# Side-chain changes in a nanobody against a Sphingobium head-tail adaptor protein

The target is a head-tail adaptor protein from Sphingobium, possibly a single domain of it, and the binder is a 122-residue nanobody. All structures and binding outcomes here come from computational prediction, and none has been measured experimentally.

Target sequence: MKSVVALRLNRRVTILRRAEARDPTYNTVQVEWVPLGSVWAEVRDLLPSRAERVAEAVDLAQRPSRVRMRYRTDVDTTKRLSWDGRTFLIVSGPAELGNREGIELVAEELSTVGQEP

Starting nanobody: QVQLQESGGGSVQAGGSLTLSCAASGYTDLIYAMGWFRQAPGKENEGVAAIYFYSGRKTYADSVKGRFTISRDNAKDTVYLRMNSLKPEDTAIYYCASPGPSGDSFSEAEYWGQGTQVTVSS

Co-folded model of the target and the binder:
Amino acid sequence: MKSVVALRLNRRVTILRRAEARDPTYNTVQVEWVPLGSVWAEVRDLLPSRAERVAEAVDLAQRPSRVRMRYRTDVDTTKRLSWDGRTFLIVSGPAELGNREGIELVAEELSTVGQEP
Amino acid sequence: QVQLQESGGGSVQAGGSLTLSCAASGYTDLIYAMGWFRQAPGKENEGVAAIYFYSGRKTYADSVKGRFTISRDNAKDTVYLRMNSLKPEDTAIYYCASPGPSGDSFSEAEYWGQGTQVTVSS
């Protein structure tokens, strides 16, 4: 029997797609992020290595997160993720876990400084 | 389905302030924006302000910029419109609206509140 990938599903994550939205005040089309759906996922903050921390080569304001969820085919780097009121870019993935049992992504929080949708 | 409920309307003297609230309930996980419209007697419906949940973007009609502020309480699915320096021409029924999960714009807003009256006397 092939083993089921064990996931510690600890966070409700919303998957966002890019969409064009017409705003009410100027009736202009703007890029907005619209939910595809929400899933339970395993979210783990990734820390820089000890050597990287000692060298102070890592920007401490940017911390990637590893995100694992049940298998699906519609999540890739064109999507964004949101949890706890924070929005994240998908910077790598999806990587398949097991035999189509899950996917793994790496996400980085979208900075509020100098970032636009 | 999503239900929107406005509150906070009333009468105020010119130069005064009011804060409107719009609480969303029901299947709110999939809405991505909420906004305010107003309709004065004999006039067409006018977009006032909107807030987009995942980009954080806020928009305002030119007639209210610098006087009105839209905000959201992430924990309560509630959007607020703080209205300062009110003028008689701000008198209108104010409606909360959302485009819904399948809507691509407020021009086809799917969900509407019942409206709340704001009256500004000179």

Residues are numbered sequentially along each chain, not by an antibody convention. The starting design sits on the target's strands and the loop from Pro24 to Tyr26. In CDR2, Tyr52, Ser55 and Arg57 gather around the target's Glu32, Tyr54 rests on its Leu16, Pro35 and Ser82, and Thr59 hydrogen bonds to its Asp23. Tyr32 of CDR1 lies against the target's Val34. The binder's Phe37, Ala50 and Phe106 surround the target's Pro24, while framework residues hydrogen bond to its Tyr26.

Each trial modifies the running best, initially this design, and is compared with it.

## Arginine in place of Tyr52

The first trial puts arginine at CDR2 position 52, where tyrosine lies against the target's Glu32. The change is predicted to destabilize the complex greatly and is discarded. No reliable pose emerges, suggesting that a charge complementary to glutamate cannot substitute for the ring.

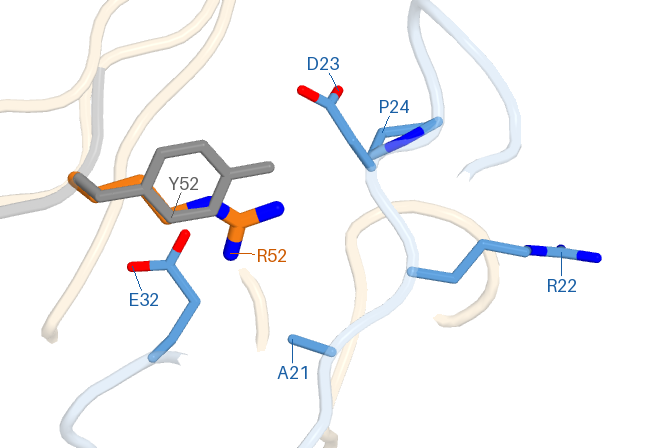
Arginine in place of Tyr52 near the target's Asp23 and Glu32, with the old side chain gray, the new one orange and target residues blue. Dashes in these pictures mark polar contacts in a single prediction; the text follows the consensus of the predictions, so the two can differ.

## Aspartate in place of Ser105 and tyrosine in place of Phe106

In CDR3, Ser105 touches the target's Arg22 and Phe106 its Pro24. With aspartate and tyrosine there, predicted stability is about the same, and neither is kept. Asp105 only grazes Arg22, while Tyr106 contacts both target residues and forms a backbone hydrogen bond with Arg22. Elsewhere, the binder's Asp29 pairs with the target's Arg12, but these additions bring no evident net gain.

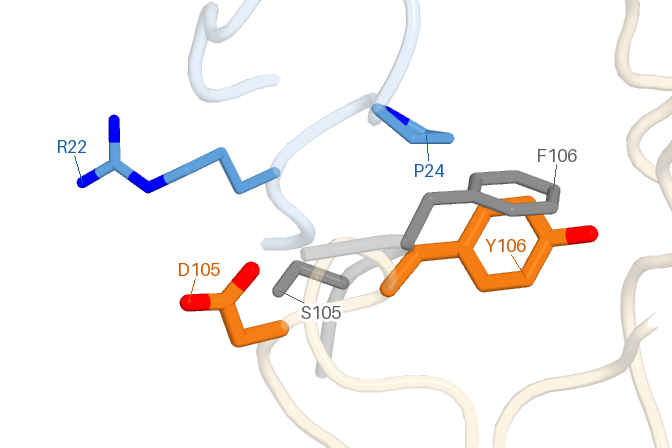
Aspartate in place of Ser105 and tyrosine in place of Phe106, beside the target's Arg22 and Pro24.

## Leucine in place of Tyr52

Leucine now replaces the ring that meets the target's Glu32. A far weaker binder is expected, so tyrosine stays. The model finds no dependable placement, and hydrophobicity alone seems insufficient here.

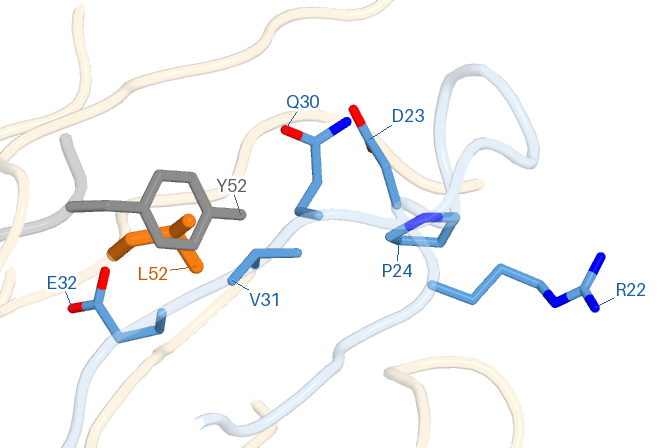
Leucine in place of Tyr52, with the target's Asp23, Gln30 and Glu32.

## Glutamate in place of Asp29

Asp29 of CDR1 only brushes the target's Pro35. Lengthening it to glutamate is predicted to stabilize the complex, and this design becomes the running best. Glu29 forms a salt bridge with the target's Arg12. Aspartate reached that arginine in an earlier variant, so the extra methylene may simply make the pairing easier.

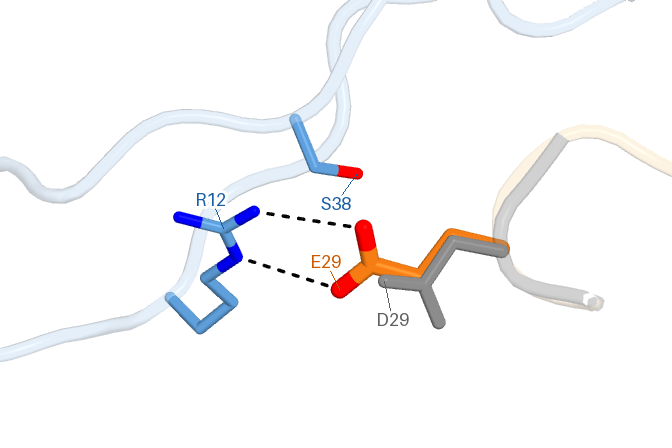
Glutamate in place of Asp29, near the target's Arg12 and Ser38.

## Glutamate in place of Tyr54

This trial introduces glutamate where the binder's Tyr54 covers the target's Leu16, Pro35 and Ser82. The prediction is a severely destabilized complex, and the change is dropped. No pose is trustworthy, plausibly because a carboxylate is costly to bury against this largely nonpolar patch.

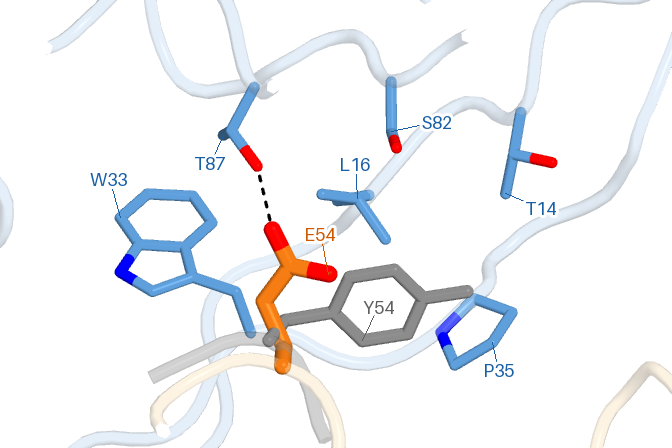
Glutamate in place of Tyr54, by the target's Leu16, Pro35 and Ser82.

## Glutamine in place of Arg57

Arg57 of CDR2 lies along the target's Gln30 and forms a salt bridge with its Glu32. The glutamine variant is expected to bind about equally well and is not adopted. Gln57 keeps only a faint contact with Gln30, so the salt bridge appears dispensable.

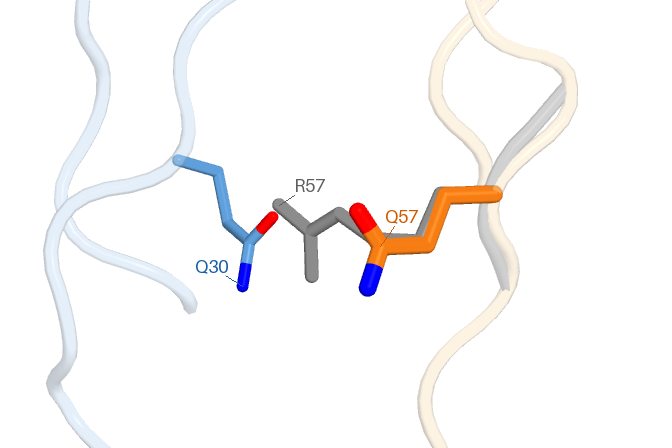
Glutamine in place of Arg57 by the target's Gln30, with the earlier binder overlaid on the new pose.

## Isoleucine in place of Phe106

Isoleucine replaces the binder's Phe106, which covers the target's Pro24 and shares a backbone hydrogen bond with its Arg22. Predicted stability hardly moves, and phenylalanine remains. Ile106 has no consistent contact and the pose shifts, trading the hold on Pro24 for contacts with the target's Ala19, Ala21 and Pro35, which may compensate.

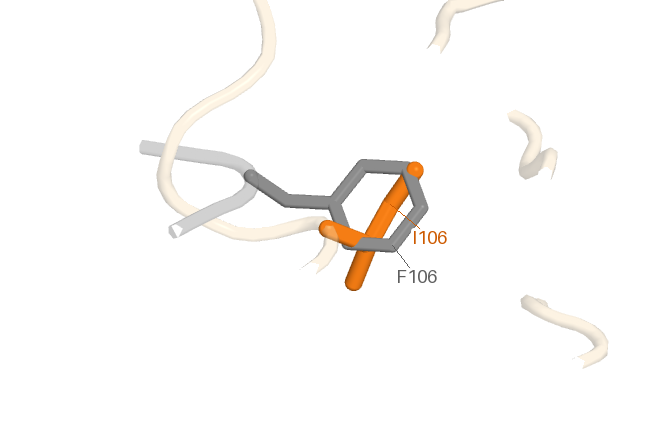
Isoleucine in place of Phe106, with the earlier binder overlaid on the new pose and no target residue near enough to draw.

## Arginine in place of Tyr52, with Glu29 present

Arginine is tried in the current design, where the binder's Tyr52 touches the target's Asp23 and Glu32. It is again predicted to destabilize the complex heavily and is rejected. The pose is unresolved despite the acidic neighbors, which argues that shape matters more here than charge.

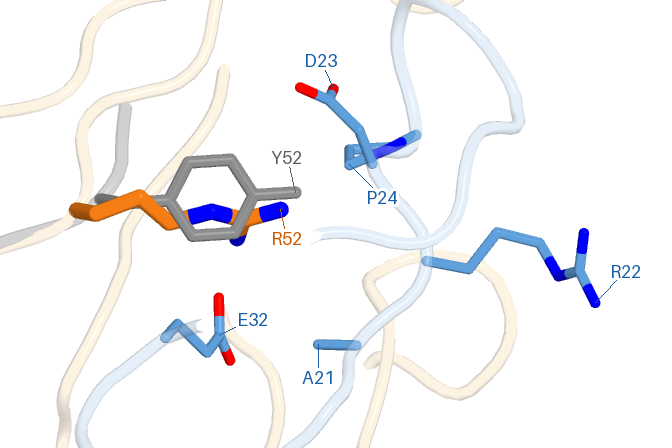
Arginine in place of Tyr52, with the target's Asp23, Pro24 and Glu32.

## Valine in place of Tyr32

The binder's Tyr32 spans the target's Ala21, Val34 and Pro35. With valine there, the design is expected to be a much weaker binder and is set aside. No credible pose is found, perhaps because valine is too short to cover this hydrophobic surface.

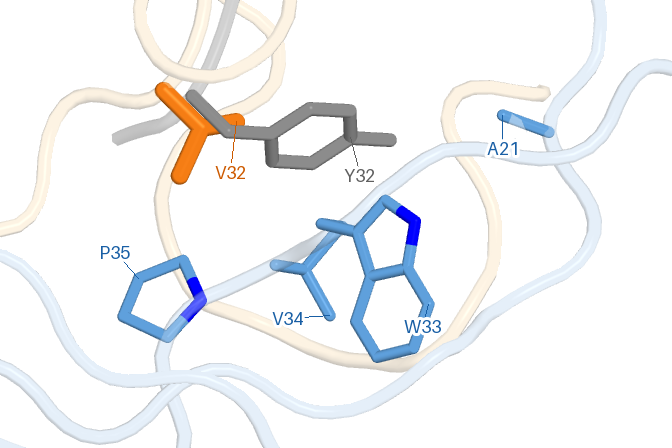
Valine in place of Tyr32, near the target's Ala21, Val34 and Pro35.

## Glycine in place of Leu30 and tryptophan in place of Tyr52

The binder's Leu30 rests on the target's Gly37, and Tyr52 on its Asp23 and Glu32. Glycine and tryptophan together leave predicted stability essentially unchanged and are not retained. Gly30 hydrogen bonds through its backbone to the target's Arg17, while Trp52 extends the ring's contacts to the target's Ala21 and Gln30. Another aromatic residue seems acceptable at position 52, although the two effects cannot be separated.

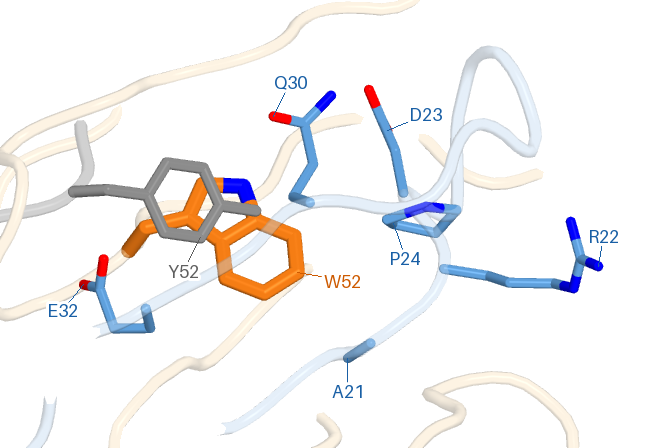
Tryptophan in place of Tyr52, among the target's Ala21, Asp23, Gln30 and Glu32.

## Glutamate in place of Ser55

Ser55 of CDR2 hydrogen bonds to the target's Glu32. Glutamate here is predicted to destabilize the complex, so serine is kept. Glu55 touches the target's Trp33 and pairs with its Arg80, but the bond to Glu32 disappears, as do binder hydrogen bonds to Tyr26 and Arg22. Replacing a donor with an acid beside Glu32 probably costs more than the salt bridge returns.

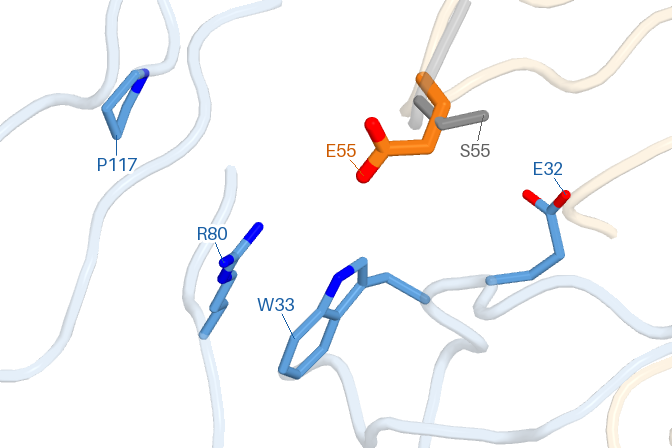
Glutamate in place of Ser55, with the target's Glu32, Trp33 and Arg80.

## Tyrosine in place of Thr59 and glutamate in place of Ser105

The binder's Thr59 sits against the target's Asp23, while Ser105 skims its Arg22. With tyrosine and glutamate, a far weaker binder is expected, and both are abandoned. Tyr59 hydrogen bonds to the target's Glu32, Glu105 remains marginal, and hydrogen bonds to the target's Tyr26 and Arg22 backbone vanish. The bulkier ring may disturb the fit, but either change could be responsible.

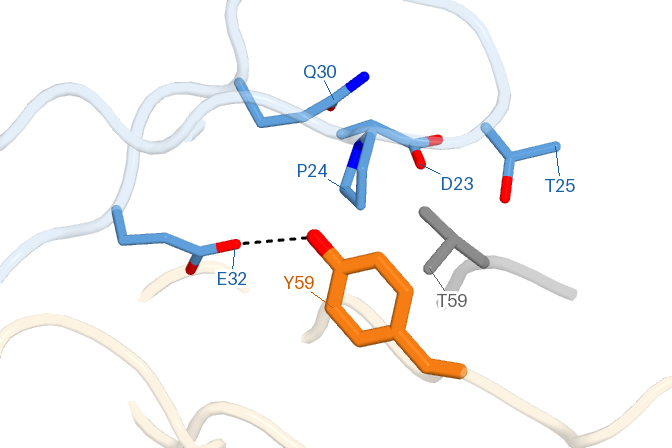
Tyrosine in place of Thr59, near the target's Asp23 and Glu32.

## Aspartate in place of Ser55 and asparagine in place of Asp104

This trial puts aspartate at the binder's Ser55, which bonds to the target's Glu32, and asparagine at Asp104, whose backbone bonds to that of the target's Arg22. The pair is predicted to destabilize the complex and is not carried forward. Asp55 finds no lasting partner, and Asn104 scarcely reaches the target's Ala21. Repulsion from Glu32 would fit both acids tried at position 55, though Asn104 may contribute.

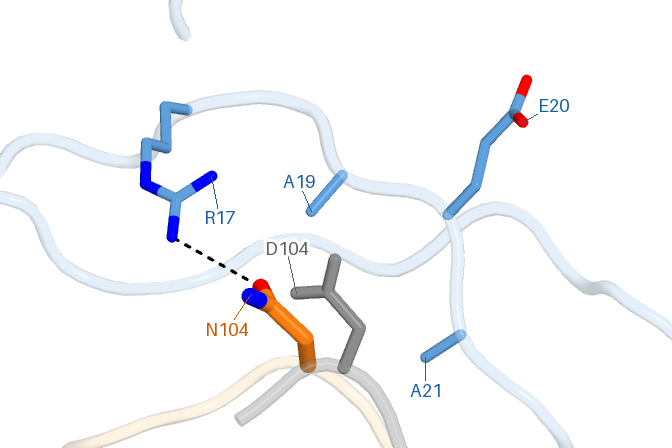
Asparagine in place of Asp104, near the target's Arg17 and Ala21.

## Tryptophan in place of Tyr32

Tryptophan replaces the CDR1 ring lying over the target's Ala21, Val34 and Pro35. The result is expected to be a stronger binder and becomes the running best. Trp32 preserves those contacts and adds the target's Glu32, although the binder's Asp104 loses its backbone bond. Together with the valine trial, this suggests that the site rewards a broad aromatic surface.

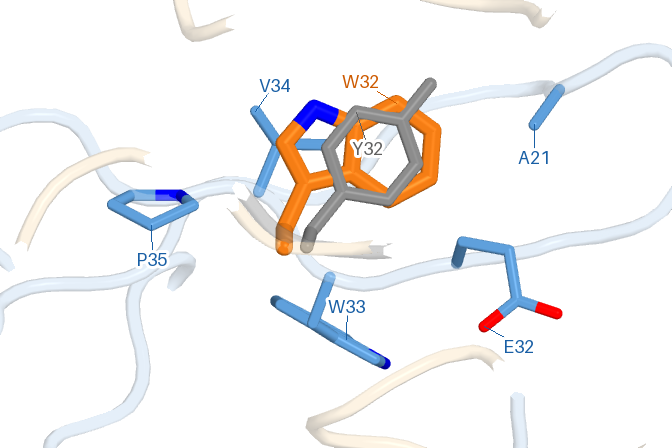
Tryptophan in place of Tyr32, against the target's Ala21, Glu32, Val34 and Pro35.

## Glycine in place of Ser102 and serine in place of Gly103

Neither Ser102 nor Gly103 of CDR3 touches the target consistently. Swapping them is predicted to stabilize the complex, and both changes enter the running best. The Gly102 backbone hydrogen bonds to the target's Arg17, Ser103 lightly touches its Arg17 and Val34, and Asp104 regains the backbone bond with its Arg22. Moving the flexible glycine may let the loop settle better, though neither change is tested alone.

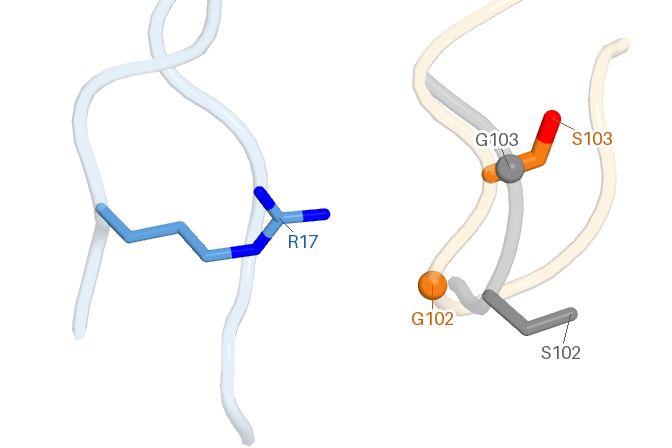
Glycine in place of Ser102 and serine in place of Gly103, beside the target's Arg17.

## Asparagine in place of Arg57

The binder's Arg57 now contacts the target's Gln30, Val31 backbone and Glu32. Asparagine is expected to give a weaker binder, so arginine stays. Asn57 hardly meets Gln30, and the pose shifts, separating the binder's Glu29 from the target's Arg12 and Trp32 from its Pro35. Since glutamine was tolerated in an earlier design, length may matter more than charge.

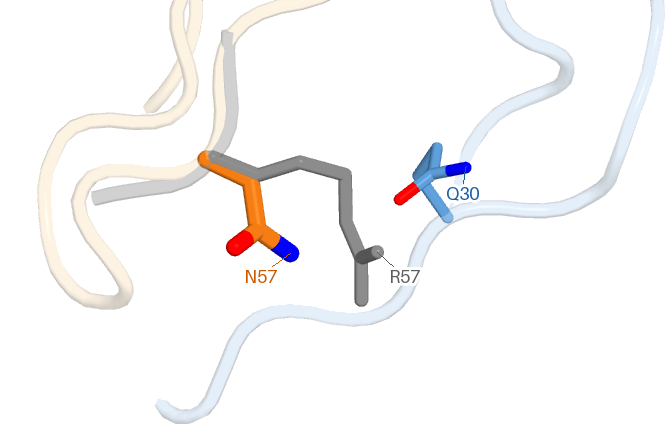
Asparagine in place of Arg57 by the target's Gln30, with the earlier binder overlaid on the new pose.

## Aspartate in place of Ser107

Ser107 of CDR3 makes a backbone hydrogen bond with the target's Arg22. Aspartate has little effect on predicted stability and is not taken up. It forms a salt bridge with Arg22, but the backbone bonds from binder positions 104, 106 and 107 are lost, possibly cancelling the gain.

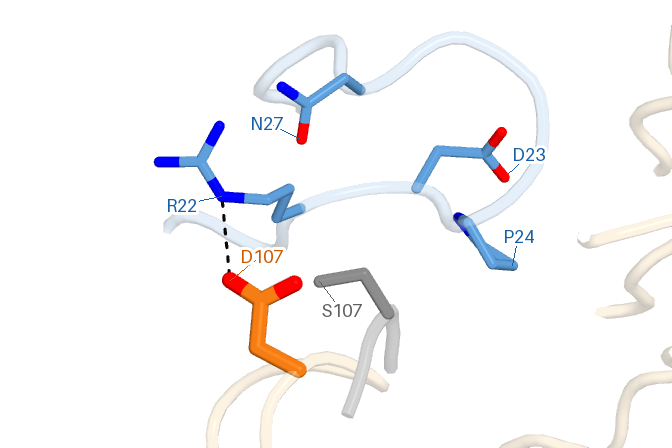
Aspartate in place of Ser107, near the target's Arg22 and Asn27.

## Leucine in place of Phe106

Leucine is tried where the binder's Phe106 meets the target's Pro24 and Arg22 backbone. Comparable binding is expected, and the running best stands. Leu106 preserves both interactions, so a ring appears unnecessary here.

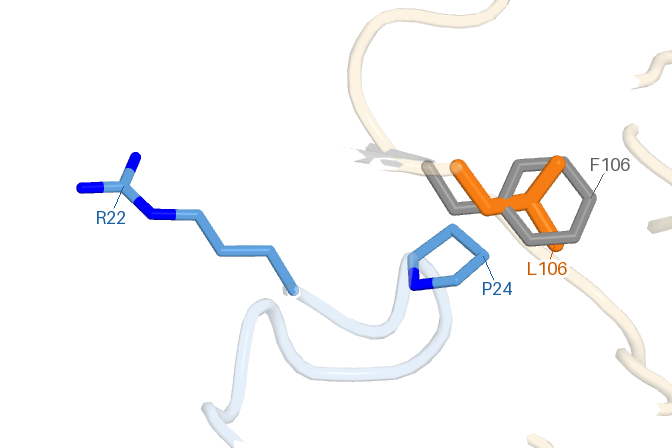
Leucine in place of Phe106, with the target's Arg22 and Pro24.

## Lysine in place of Tyr52

The binder's Tyr52 now hydrogen bonds to the target's Asp23 and Gln30 and lies against Gln30 and Glu32. Lysine is predicted to destabilize the complex and is discarded. It pairs with Asp23 and still touches Glu32 but loses Gln30, again suggesting that charge cannot replace a flat ring.

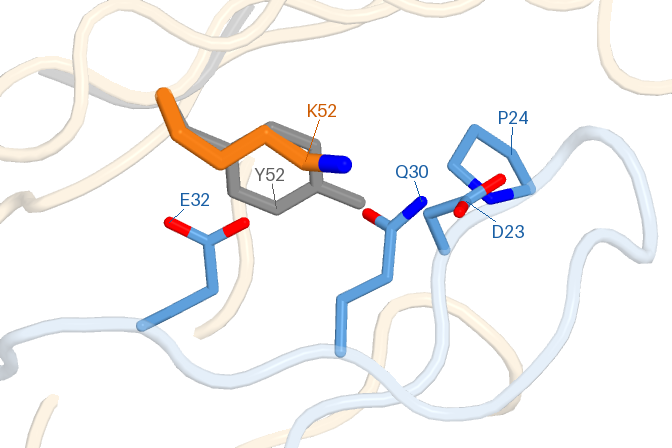
Lysine in place of Tyr52, among the target's Asp23, Gln30 and Glu32.

## The resulting design and the target's preferences

The best design carries Glu29, Trp32, Gly102 and Ser103. It is expected to be a far stronger binder than the starting nanobody, although its modelled interface is only moderately certain.

Final nanobody: QVQLQESGGGSVQAGGSLTLSCAASGYTELIWAMGWFRQAPGKENEGVAAIYFYSGRKTYADSVKGRFTISRDNAKDTVYLRMNSLKPEDTAIYYCASPGPGSDSFSEAEYWGQGTQVTVSS

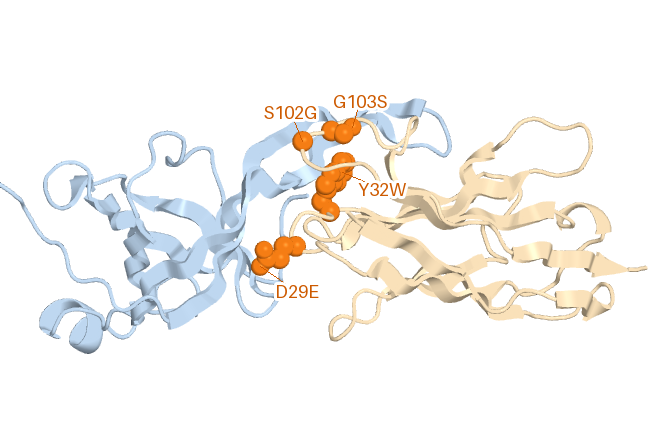
The final complex, with the target pale blue, the binder pale orange and side chains that differ from the start as orange spheres.

The predictions favor an interface carried by aromatic binder residues: tryptophan at 32 over the target's Ala21, Val34 and Pro35, a ring at 52 beside its Asp23, Gln30 and Glu32, and tyrosine at 54 on its Leu16 and Pro35. Around these, they favor glutamate at 29 for the target's Arg12, serine at 55 for its Glu32, a long polar side chain at 57, and the Gly102 and Ser103 pair, with CDR3 backbone bonding to the target's Arg17 and Arg22. Position 106 tolerates several hydrophobic residues.

They disfavor a small side chain at 32, aliphatic or basic residues at 52, acids at 54 or 55, asparagine at 57, and Tyr59 combined with Glu105. On this target, a new salt bridge is not predicted to help when it displaces ring packing or existing hydrogen bonds.